# Editing a nanobody against a Leptospira BolA-like protein

The surface this nanobody covers on the BolA-like protein from Leptospira is mostly helical, with a patch of aliphatic and aromatic side chains and several polar and charged neighbours. Every structure and outcome here is a computed prediction, not a lab measurement.

Target: MQDIFIEMEKLLRNGLSPSELRIEDFSEQHAGHSGNPTGKTSGTHIRIFITSPEFRGKSLLEQHRSVYRIMDPFLKEWGVHALELKTSTP

Starting nanobody: QVQLQESGGGLVQAGGSLRLSCAASGSILRVLYEGWYRQAPGKQRELVAAILNGETIVYANSVKGRFTISRDNAANTVYLQMNSLKPEDTAVYYCNVFGKLPGGGTADYWGQGTQVTVSS

Modelled complex:
Amino acid sequence: MQDIFIEMEKLLRNGLSPSELRIEDFSEQHAGHSGNPTGKTSGTHIRIFITSPEFRGKSLLEQHRSVYRIMDPFLKEWGVHALELKTSTP
Amino acid sequence: QVQLQESGGGLVQAGGSLRLSCAASGSILRVLYEGWYRQAPGKQRELVAAILNGETIVYANSVKGRFTISRDNAANTVYLQMNSLKPEDTAVYYCNVFGKLPGGGTADYWGQGTQVTVSS
Repeated sequence: MQDIFIEMEKLLRNGLSPSELRIEDFSEQHAGHSGNPTGKTSGTHIRIFITSPEFRGKSLLEQHRSVYRIMDPFLKEWGVHALELKTSTP
Repeated sequence: QVQLQESGGGLVQAGGSLRLSCAASGSILRVLYEGWYRQAPGKQRELVAAILNGETIVYANSVKGRFTISRDNAANTVYLQMNSLKPEDTAVYYCNVFGKLPGGGTADYWGQGTQVTVSS
């Protein structure tokens, strides 16, 4: 099984140079929901806590969009169903 | 300042093969991912294959086992070998590079697209 959290972390670190980064998997709390078409019980519901100097001067919406621009192309193939973001500046 | 030129598209019979090329020129940036997308008429653009961080490869489920992405660093060119082509692979194929700018921020670069048509 490919570990998507390693790839997520690599992309986010390389793209946003975070001072703090934590990726949480909430899939176990949501296992069996009708919105889980892949049948996976892990990696489907993700929360990302990310602190980055790249967020300075950006609204919360712009900060979130920065994360999505990096991650969005791969979410489907990784089976990520829900992505929740907590962004902050150092 | 990055320019991407696709080539290799065309008309092919079902079961056939094509090899797409994407040559990059212009300013160097730190590549986060690069690869291929496609868009069929009336559909949204979708990922076909990408190389993440120069190492990890992601394929769309619909092309796994049939398509292979690779890179020639000396030629600064990304390839998509497409085997066992099906009519549902018919689309415009776009090369994409996403990278980090030297002064911060990120940038998306896209080619103009190359048509692939697979006849039944």

Numbering runs sequentially along each chain, not by an antibody scheme. Each step edits the best binder so far, called the parent.

## Step 1: L to I at position 32, V to I at position 58

In CDR1, L32 rests against target N14 and G15. In CDR2, V58 touches target E77.

Swapping in both isoleucines is predicted to give a stronger binder, which becomes the parent. I32 keeps the same partners, while I58 also reaches target F74 and W78. Binder R30 gains a hydrogen bond to the target's N14 backbone, and binder N53 settles against target K10 and L11. Better coverage of the aromatic rings may help, though neither edit is isolated.

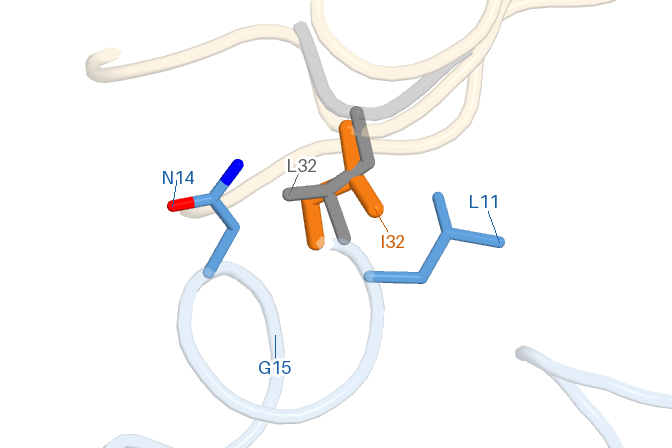
L to I at position 32 beside target L11, N14 and G15, with the old side chain gray, the new one orange and target residues blue. Dashes in these pictures mark polar contacts in a single prediction; the text follows the consensus of the predictions, so the two can differ.

## Step 2: I to M at position 32, T to I at position 56

I32 lies on target N14 and G15, and T56 hydrogen-bonds to target E7.

Carrying these edits, the binder forms a far weaker predicted interaction than the parent, which stays. No reliable pose emerges. Isoleucine lacks a hydroxyl to offer E7, but the longer methionine could also be responsible.

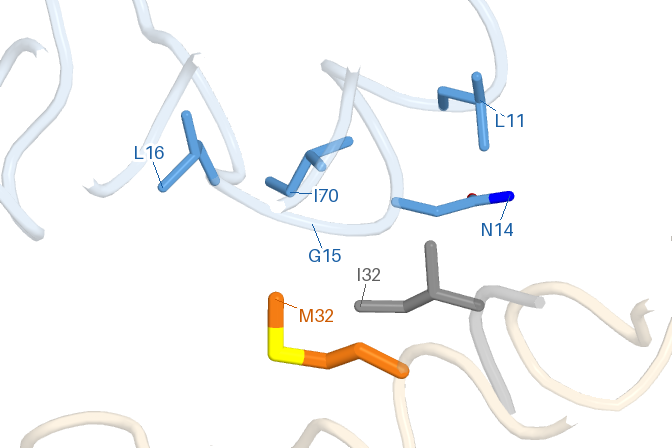
I to M at position 32, near target N14, G15 and I70.

## Step 3: I to P at position 32, Y to T at 33, I to M at 58, A to D at 107

Y33 hydrogen-bonds to the target's R69 backbone and covers its I70, P73 and F74. I32 meets target N14 and G15, I58 meets target F74, E77 and W78, and A107 grazes target R69.

This variant is predicted to engage the target much less strongly, so it is dropped. Its placement is uncertain. Proline may distort CDR1, and threonine may leave the hydrophobic patch poorly covered.

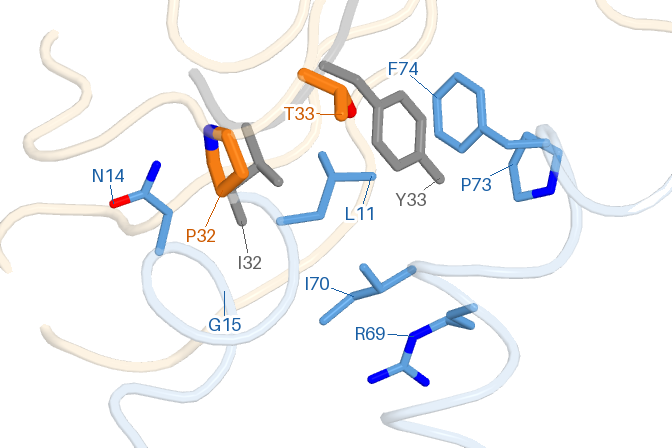
Y to T at position 33 and I to P at 32, with target N14, R69, I70 and F74.

## Step 4: I to V at position 58, D to P at position 108

I58 sits against target F74, E77 and W78, while D108 only brushes target R69.

The model suggests that this pair hinders recognition, and the parent stands. V58 loses W78, and P108 makes no lasting contact. That fits a benefit from isoleucine's extra carbon, although proline could also strain CDR3.

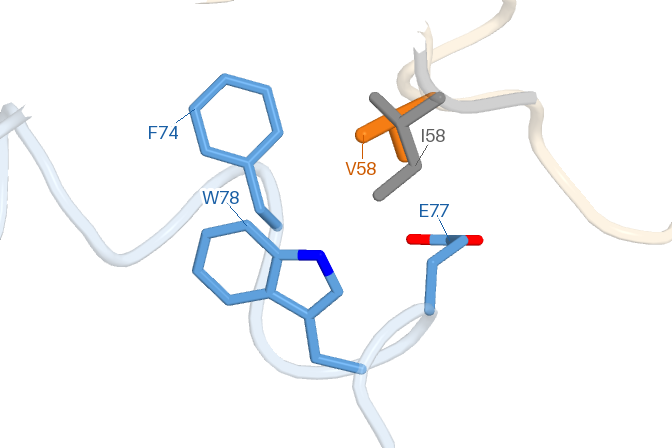
I to V at position 58, with target F74, E77 and W78.

## Step 5: Y to H at position 33, T to S at 56, T to D at 106

Y33 spans target R69, I70, P73 and F74. T56 bonds to target E7, and T106 skims target G15 and R69.

With these edits, the binder is expected to bind more readily, and all three carry forward. H33 hydrogen-bonds to the I70 backbone while touching I70 and F74, and S56 keeps the E7 bond. D106 forms a salt bridge with R69, a plausible gain despite the like charge of target E54 nearby.

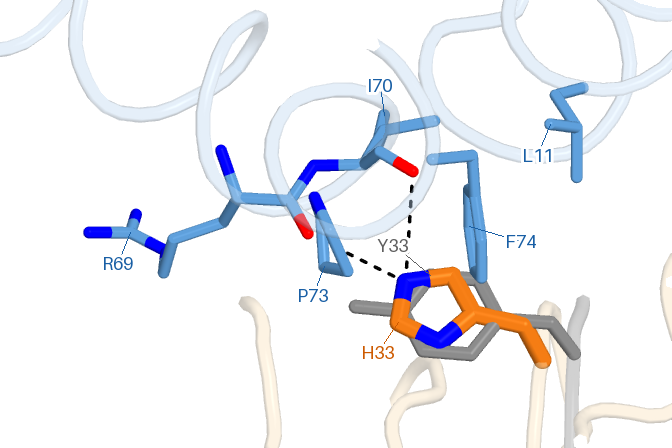
Y to H at position 33, among target R69, I70, P73 and F74.

## Step 6: H to K at position 33, N to S at 53, S to Y at 56, Y to R at 59

H33 contacts target I70 and F74. N53 lies on target K10 and L11 and bonds to its N14. S56 bonds to target E7, and Y59 grazes target E77.

Relative to the parent, predicted binding deteriorates sharply, and the edits are discarded. K33 shifts to target P73 and the R69 backbone, and S53 keeps only the N14 bond. Y56 leans on target Q2 and E7 without a hydrogen bond, while R59 stays marginal. Lost packing and the missing E7 bond are likely costs.

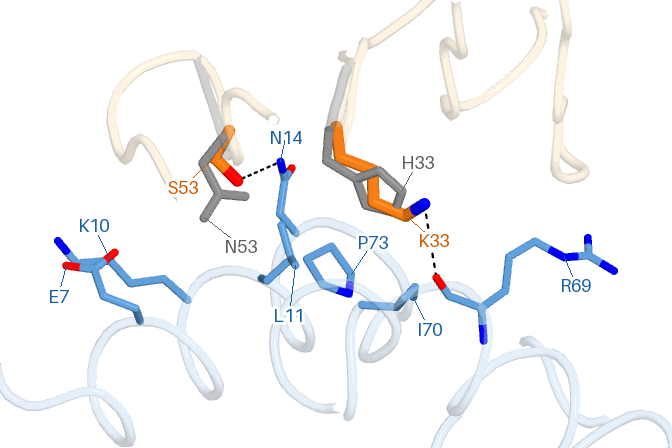
H to K at position 33 and N to S at 53, with target K10, N14, R69 and P73.

## Step 7: S to N at position 56, I to T at 58, K to R at 100, D to E at 106

S56 bonds to target E7, and I58 covers target F74, E77 and W78. K100 bonds to the target's G15 backbone and pairs with its E54, while D106 pairs with target R69.

Swapping in this set leaves a far weaker predicted binder with no dependable pose, so the parent remains. Charges are conserved, which suggests that altered reach or a polar threonine beside the aromatics is the problem.

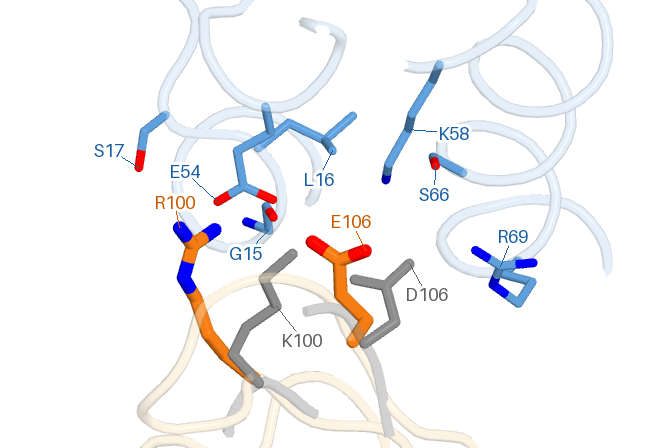
D to E at position 106 and K to R at 100, laid onto the parent's pose near target G15, E54 and R69.

## Step 8: L to M at position 52, F to D at 98, K to E at 100

L52 touches target L11 and F74, F98 rests on target R69 and I70, and K100 engages target G15 and E54.

Carrying these edits, the binder has a much weaker modelled interaction and is set aside. It cannot be placed with confidence. Plausibly, E100 repels E54 and D98 puts a charge against nonpolar I70.

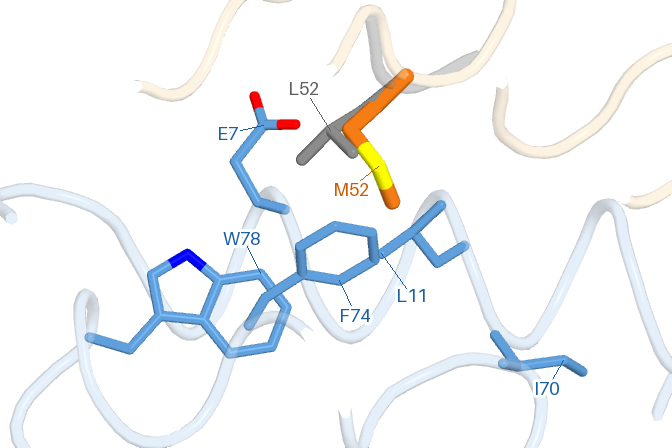
L to M at position 52, laid onto the parent's pose beside target L11, F74 and W78.

## Step 9: V to I at position 31, L to F at 52, N to F at 53, S to K at 56

V31 grazes target N14, and L52 lies on target L11 and F74. N53 and S56 hydrogen-bond to target N14 and E7, respectively.

This variant engages the target far less strongly in the prediction and is not kept. Both phenylalanines find packing, but those two hydrogen bonds vanish and I31 has no stable contact. Elsewhere, binder R30, Y37 and L47 lose contacts while H33, K64 and N96 gain some, suggesting that the added bulk shifts the binder.

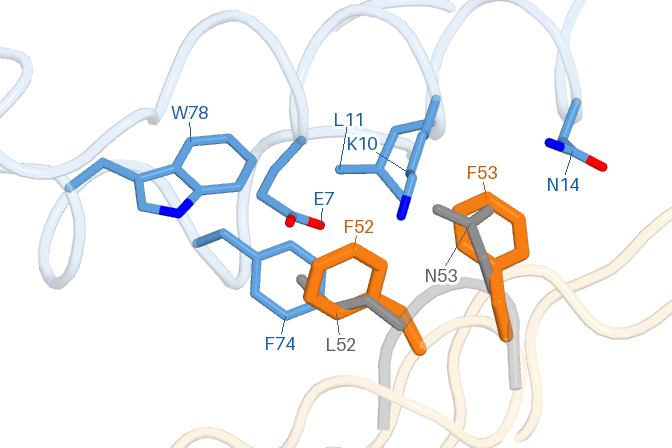
L to F at position 52 and N to F at 53, with target L11, N14 and F74.

## Step 10: L to Y at position 52, Y to D at 59, D to G at 106, D to F at 108

L52 meets target L11 and F74, and D106 pairs with target R69. Y59 hardly reaches target E77, and D108 has no regular partner.

The model suggests that these edits severely hinder recognition, so none is retained. No trustworthy pose results. Glycine cannot keep the salt bridge, and tyrosine may crowd position 52.

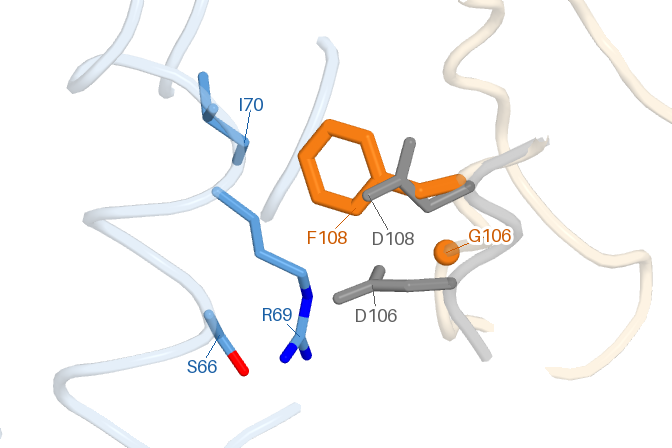
D to F at position 108 and D to G at 106, laid onto the parent's pose near target S66, R69 and I70.

## Step 11: I to Y at position 32, H to I at position 33

I32 touches target N14 and G15. H33 covers target I70 and F74 and bonds to the I70 backbone.

The edited binder is expected to bind far less readily, and the parent holds. There is no convincing pose to inspect, but isoleucine offers neither a ring nor a polar group, and tyrosine may fit poorly at 32.

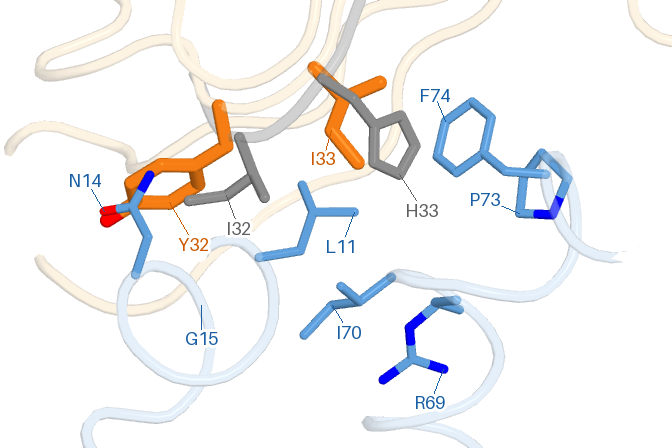
H to I at position 33 and I to Y at 32, laid onto the parent's pose by target N14, G15, I70 and F74.

## Step 12: I to Y at position 32, D to Q at position 108

I32 again starts on target N14 and G15, and D108 has no lasting contact.

Against the parent, predicted binding falls steeply, and both edits are dropped. Y32 keeps the same partners, and Q108 has none. Binder V31 gains a backbone hydrogen bond to N14, while binder K100 loses its bond to G15. Tyrosine is the likelier culprit because it sits in the interface, but these small changes hardly explain so large a loss.

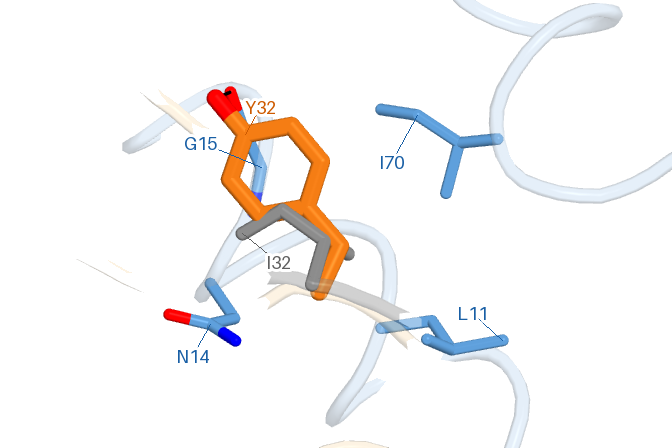
I to Y at position 32, with target L11, N14, G15 and I70.

## Step 13: R to S at position 30, H to Y at 33, I to V at 58, D to T at 106

R30 hydrogen-bonds to target N14, and H33 to the target's I70 backbone. I58 covers target F74, E77 and W78, and D106 pairs with target R69.

Swapping in these residues, three of them reversions, leaves a weaker predicted binder that is not adopted. S30 lets go of N14, Y33 bonds to the R69 backbone, and V58 touches only E77. The R69 salt bridge disappears, as does the one from binder K100 to target E54. Several losses probably add up.

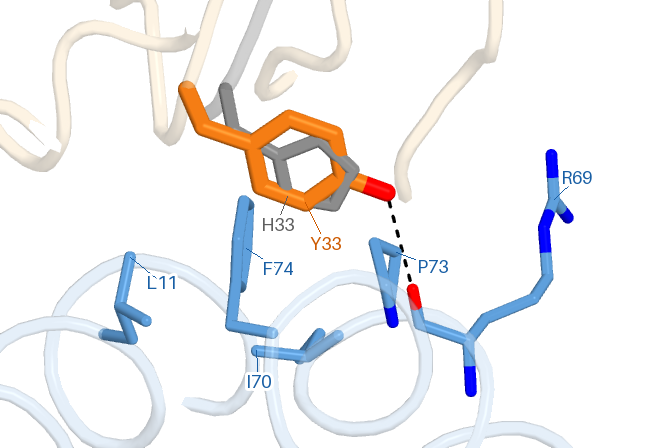
H to Y at position 33, beside target R69, I70, P73 and F74.

## Step 14: I to E at position 57, Y to F at 59, F to L at 98, D to N at 108

F98 rests on target R69 and I70, and Y59 brushes target E77. I57 and D108 have no consistent partners.

Carrying all four edits, the binder forms a stronger predicted interaction and becomes the parent. The edited positions keep the same contacts. However, binder V31 gains a backbone hydrogen bond to target N14, binder I32 trades N14 for I70, and binder D106 is no longer close to target E54. The smaller leucine may let the loops settle, but no single edit can take the credit.

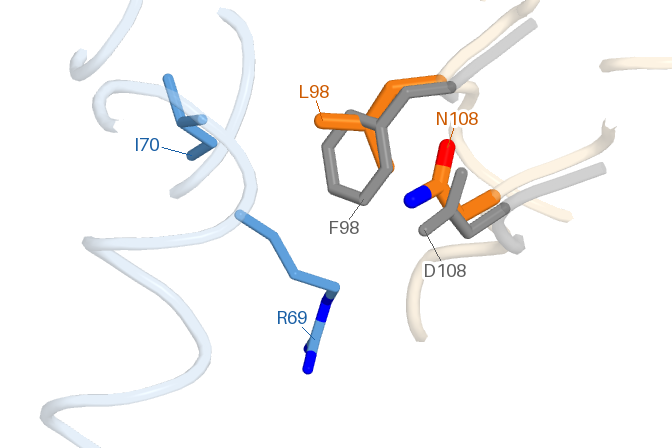
F to L at position 98 and D to N at 108, with target R69 and I70.

## Step 15: V to A at position 31, H to V at 33, L to I at 52, D to E at 106

H33 now touches target L11, I70 and F74 and bonds to the backbone of its R69 and I70. V31 bonds to target N14, L52 covers L11 and F74, and D106 pairs with R69.

This variant is predicted to engage the target far less strongly and is rejected. V33 retains only F74, I52 leaves F74 for target K10, and A31 merely grazes N14. E106 keeps the salt bridge and adds contacts, but approaches target E54. Losing histidine's hydrogen bonds is one likely cost.

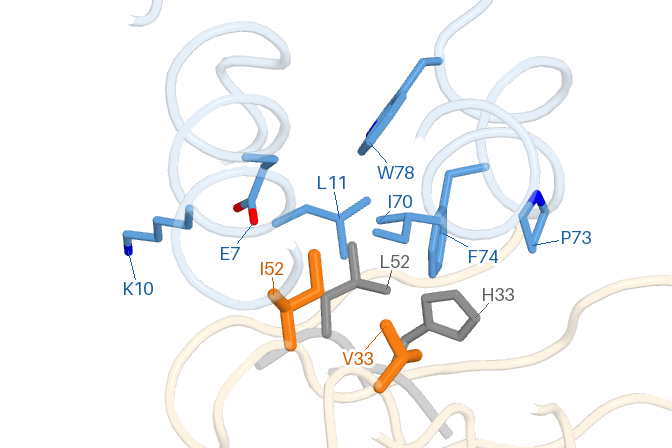
H to V at position 33 and L to I at 52, with target K10, L11, I70 and F74.

## Step 16: N to D at position 53, E to G at position 55

N53 lies on target K10 and L11 and bonds to its N14. E55 forms a salt bridge with K10.

The model suggests that the pair hinders recognition, so the parent is unchanged. D53 holds N14 but leaves K10 and L11, G55 has no stable contact, and binder H33 loses L11. The loosened hold on this helix probably accounts for the decline.

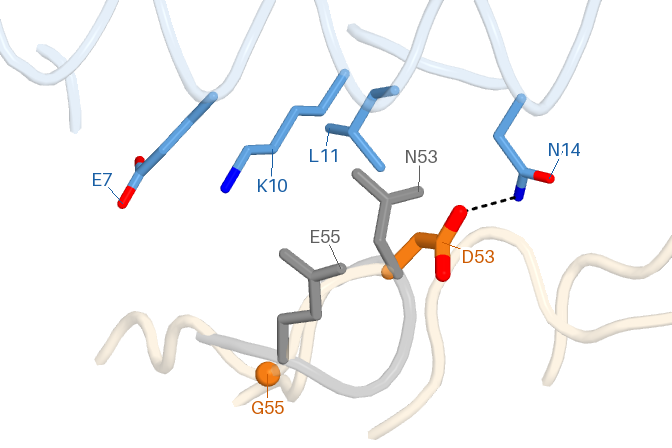
N to D at position 53 and E to G at 55, with target E7, K10, L11 and N14.

## Step 17: V to F at position 31, I to L at 32, L to M at 52, N to D at 53

V31 and N53 both bond to target N14. I32 touches target G15 and I70, and L52 touches target L11 and F74.

With these edits, the binder is expected to bind much less readily, and they are not kept. The pose is unresolved, so contacts cannot explain the loss. Disturbing CDR1 and CDR2 together may be too much.

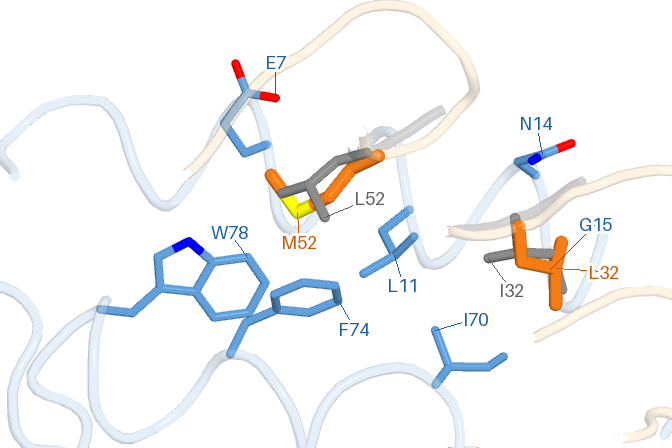
L to M at position 52 and I to L at 32, with target L11, G15, I70 and F74.

## What this target wants from a binder

The best design is the parent from step 14, combining the edits of steps 1, 5 and 14. Its modelled interface is confident, and its predicted binding is far better than the starting nanobody's.

Final nanobody: QVQLQESGGGLVQAGGSLRLSCAASGSILRVIHEGWYRQAPGKQRELVAAILNGESEIFANSVKGRFTISRDNAANTVYLQMNSLKPEDTAVYYCNVLGKLPGGGDANYWGQGTQVTVSS

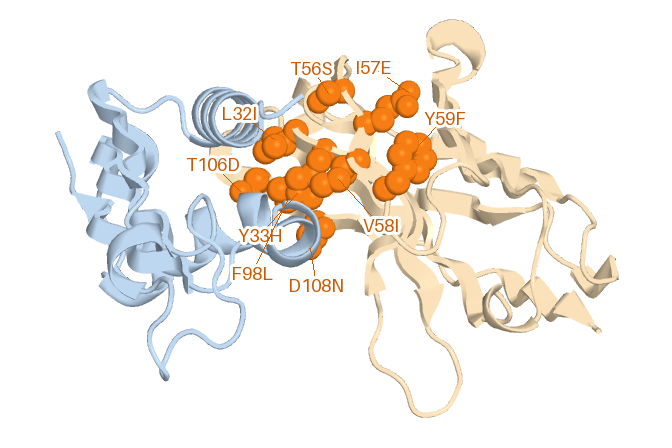
The whole final complex, with the target pale blue, the binder pale orange and side chains that differ from the start as orange spheres.

The predictions favor medium-sized aliphatic side chains over the target's hydrophobic patch of L11, I70, F74 and W78. Binder I32, L52, I58 and L98 fill that role, supported by Y37, L47 and A50. At position 33 they favor a ring that can also hydrogen-bond to the target backbone, with histidine in the best design.

Around that patch they favor matched polar partners: binder R30, N53 and the V31 backbone for target N14, and a small hydroxyl side chain at 56 for target E7. Binder E55, K100 and D106 complement the charges of target K10, E54 and R69, respectively.

They disfavor aromatic bulk at 32, 52 and 53, losing the ring at 33, shortening 58, and removing or reversing the paired charges. Because every step changes several residues, each of these preferences is an inference from combinations.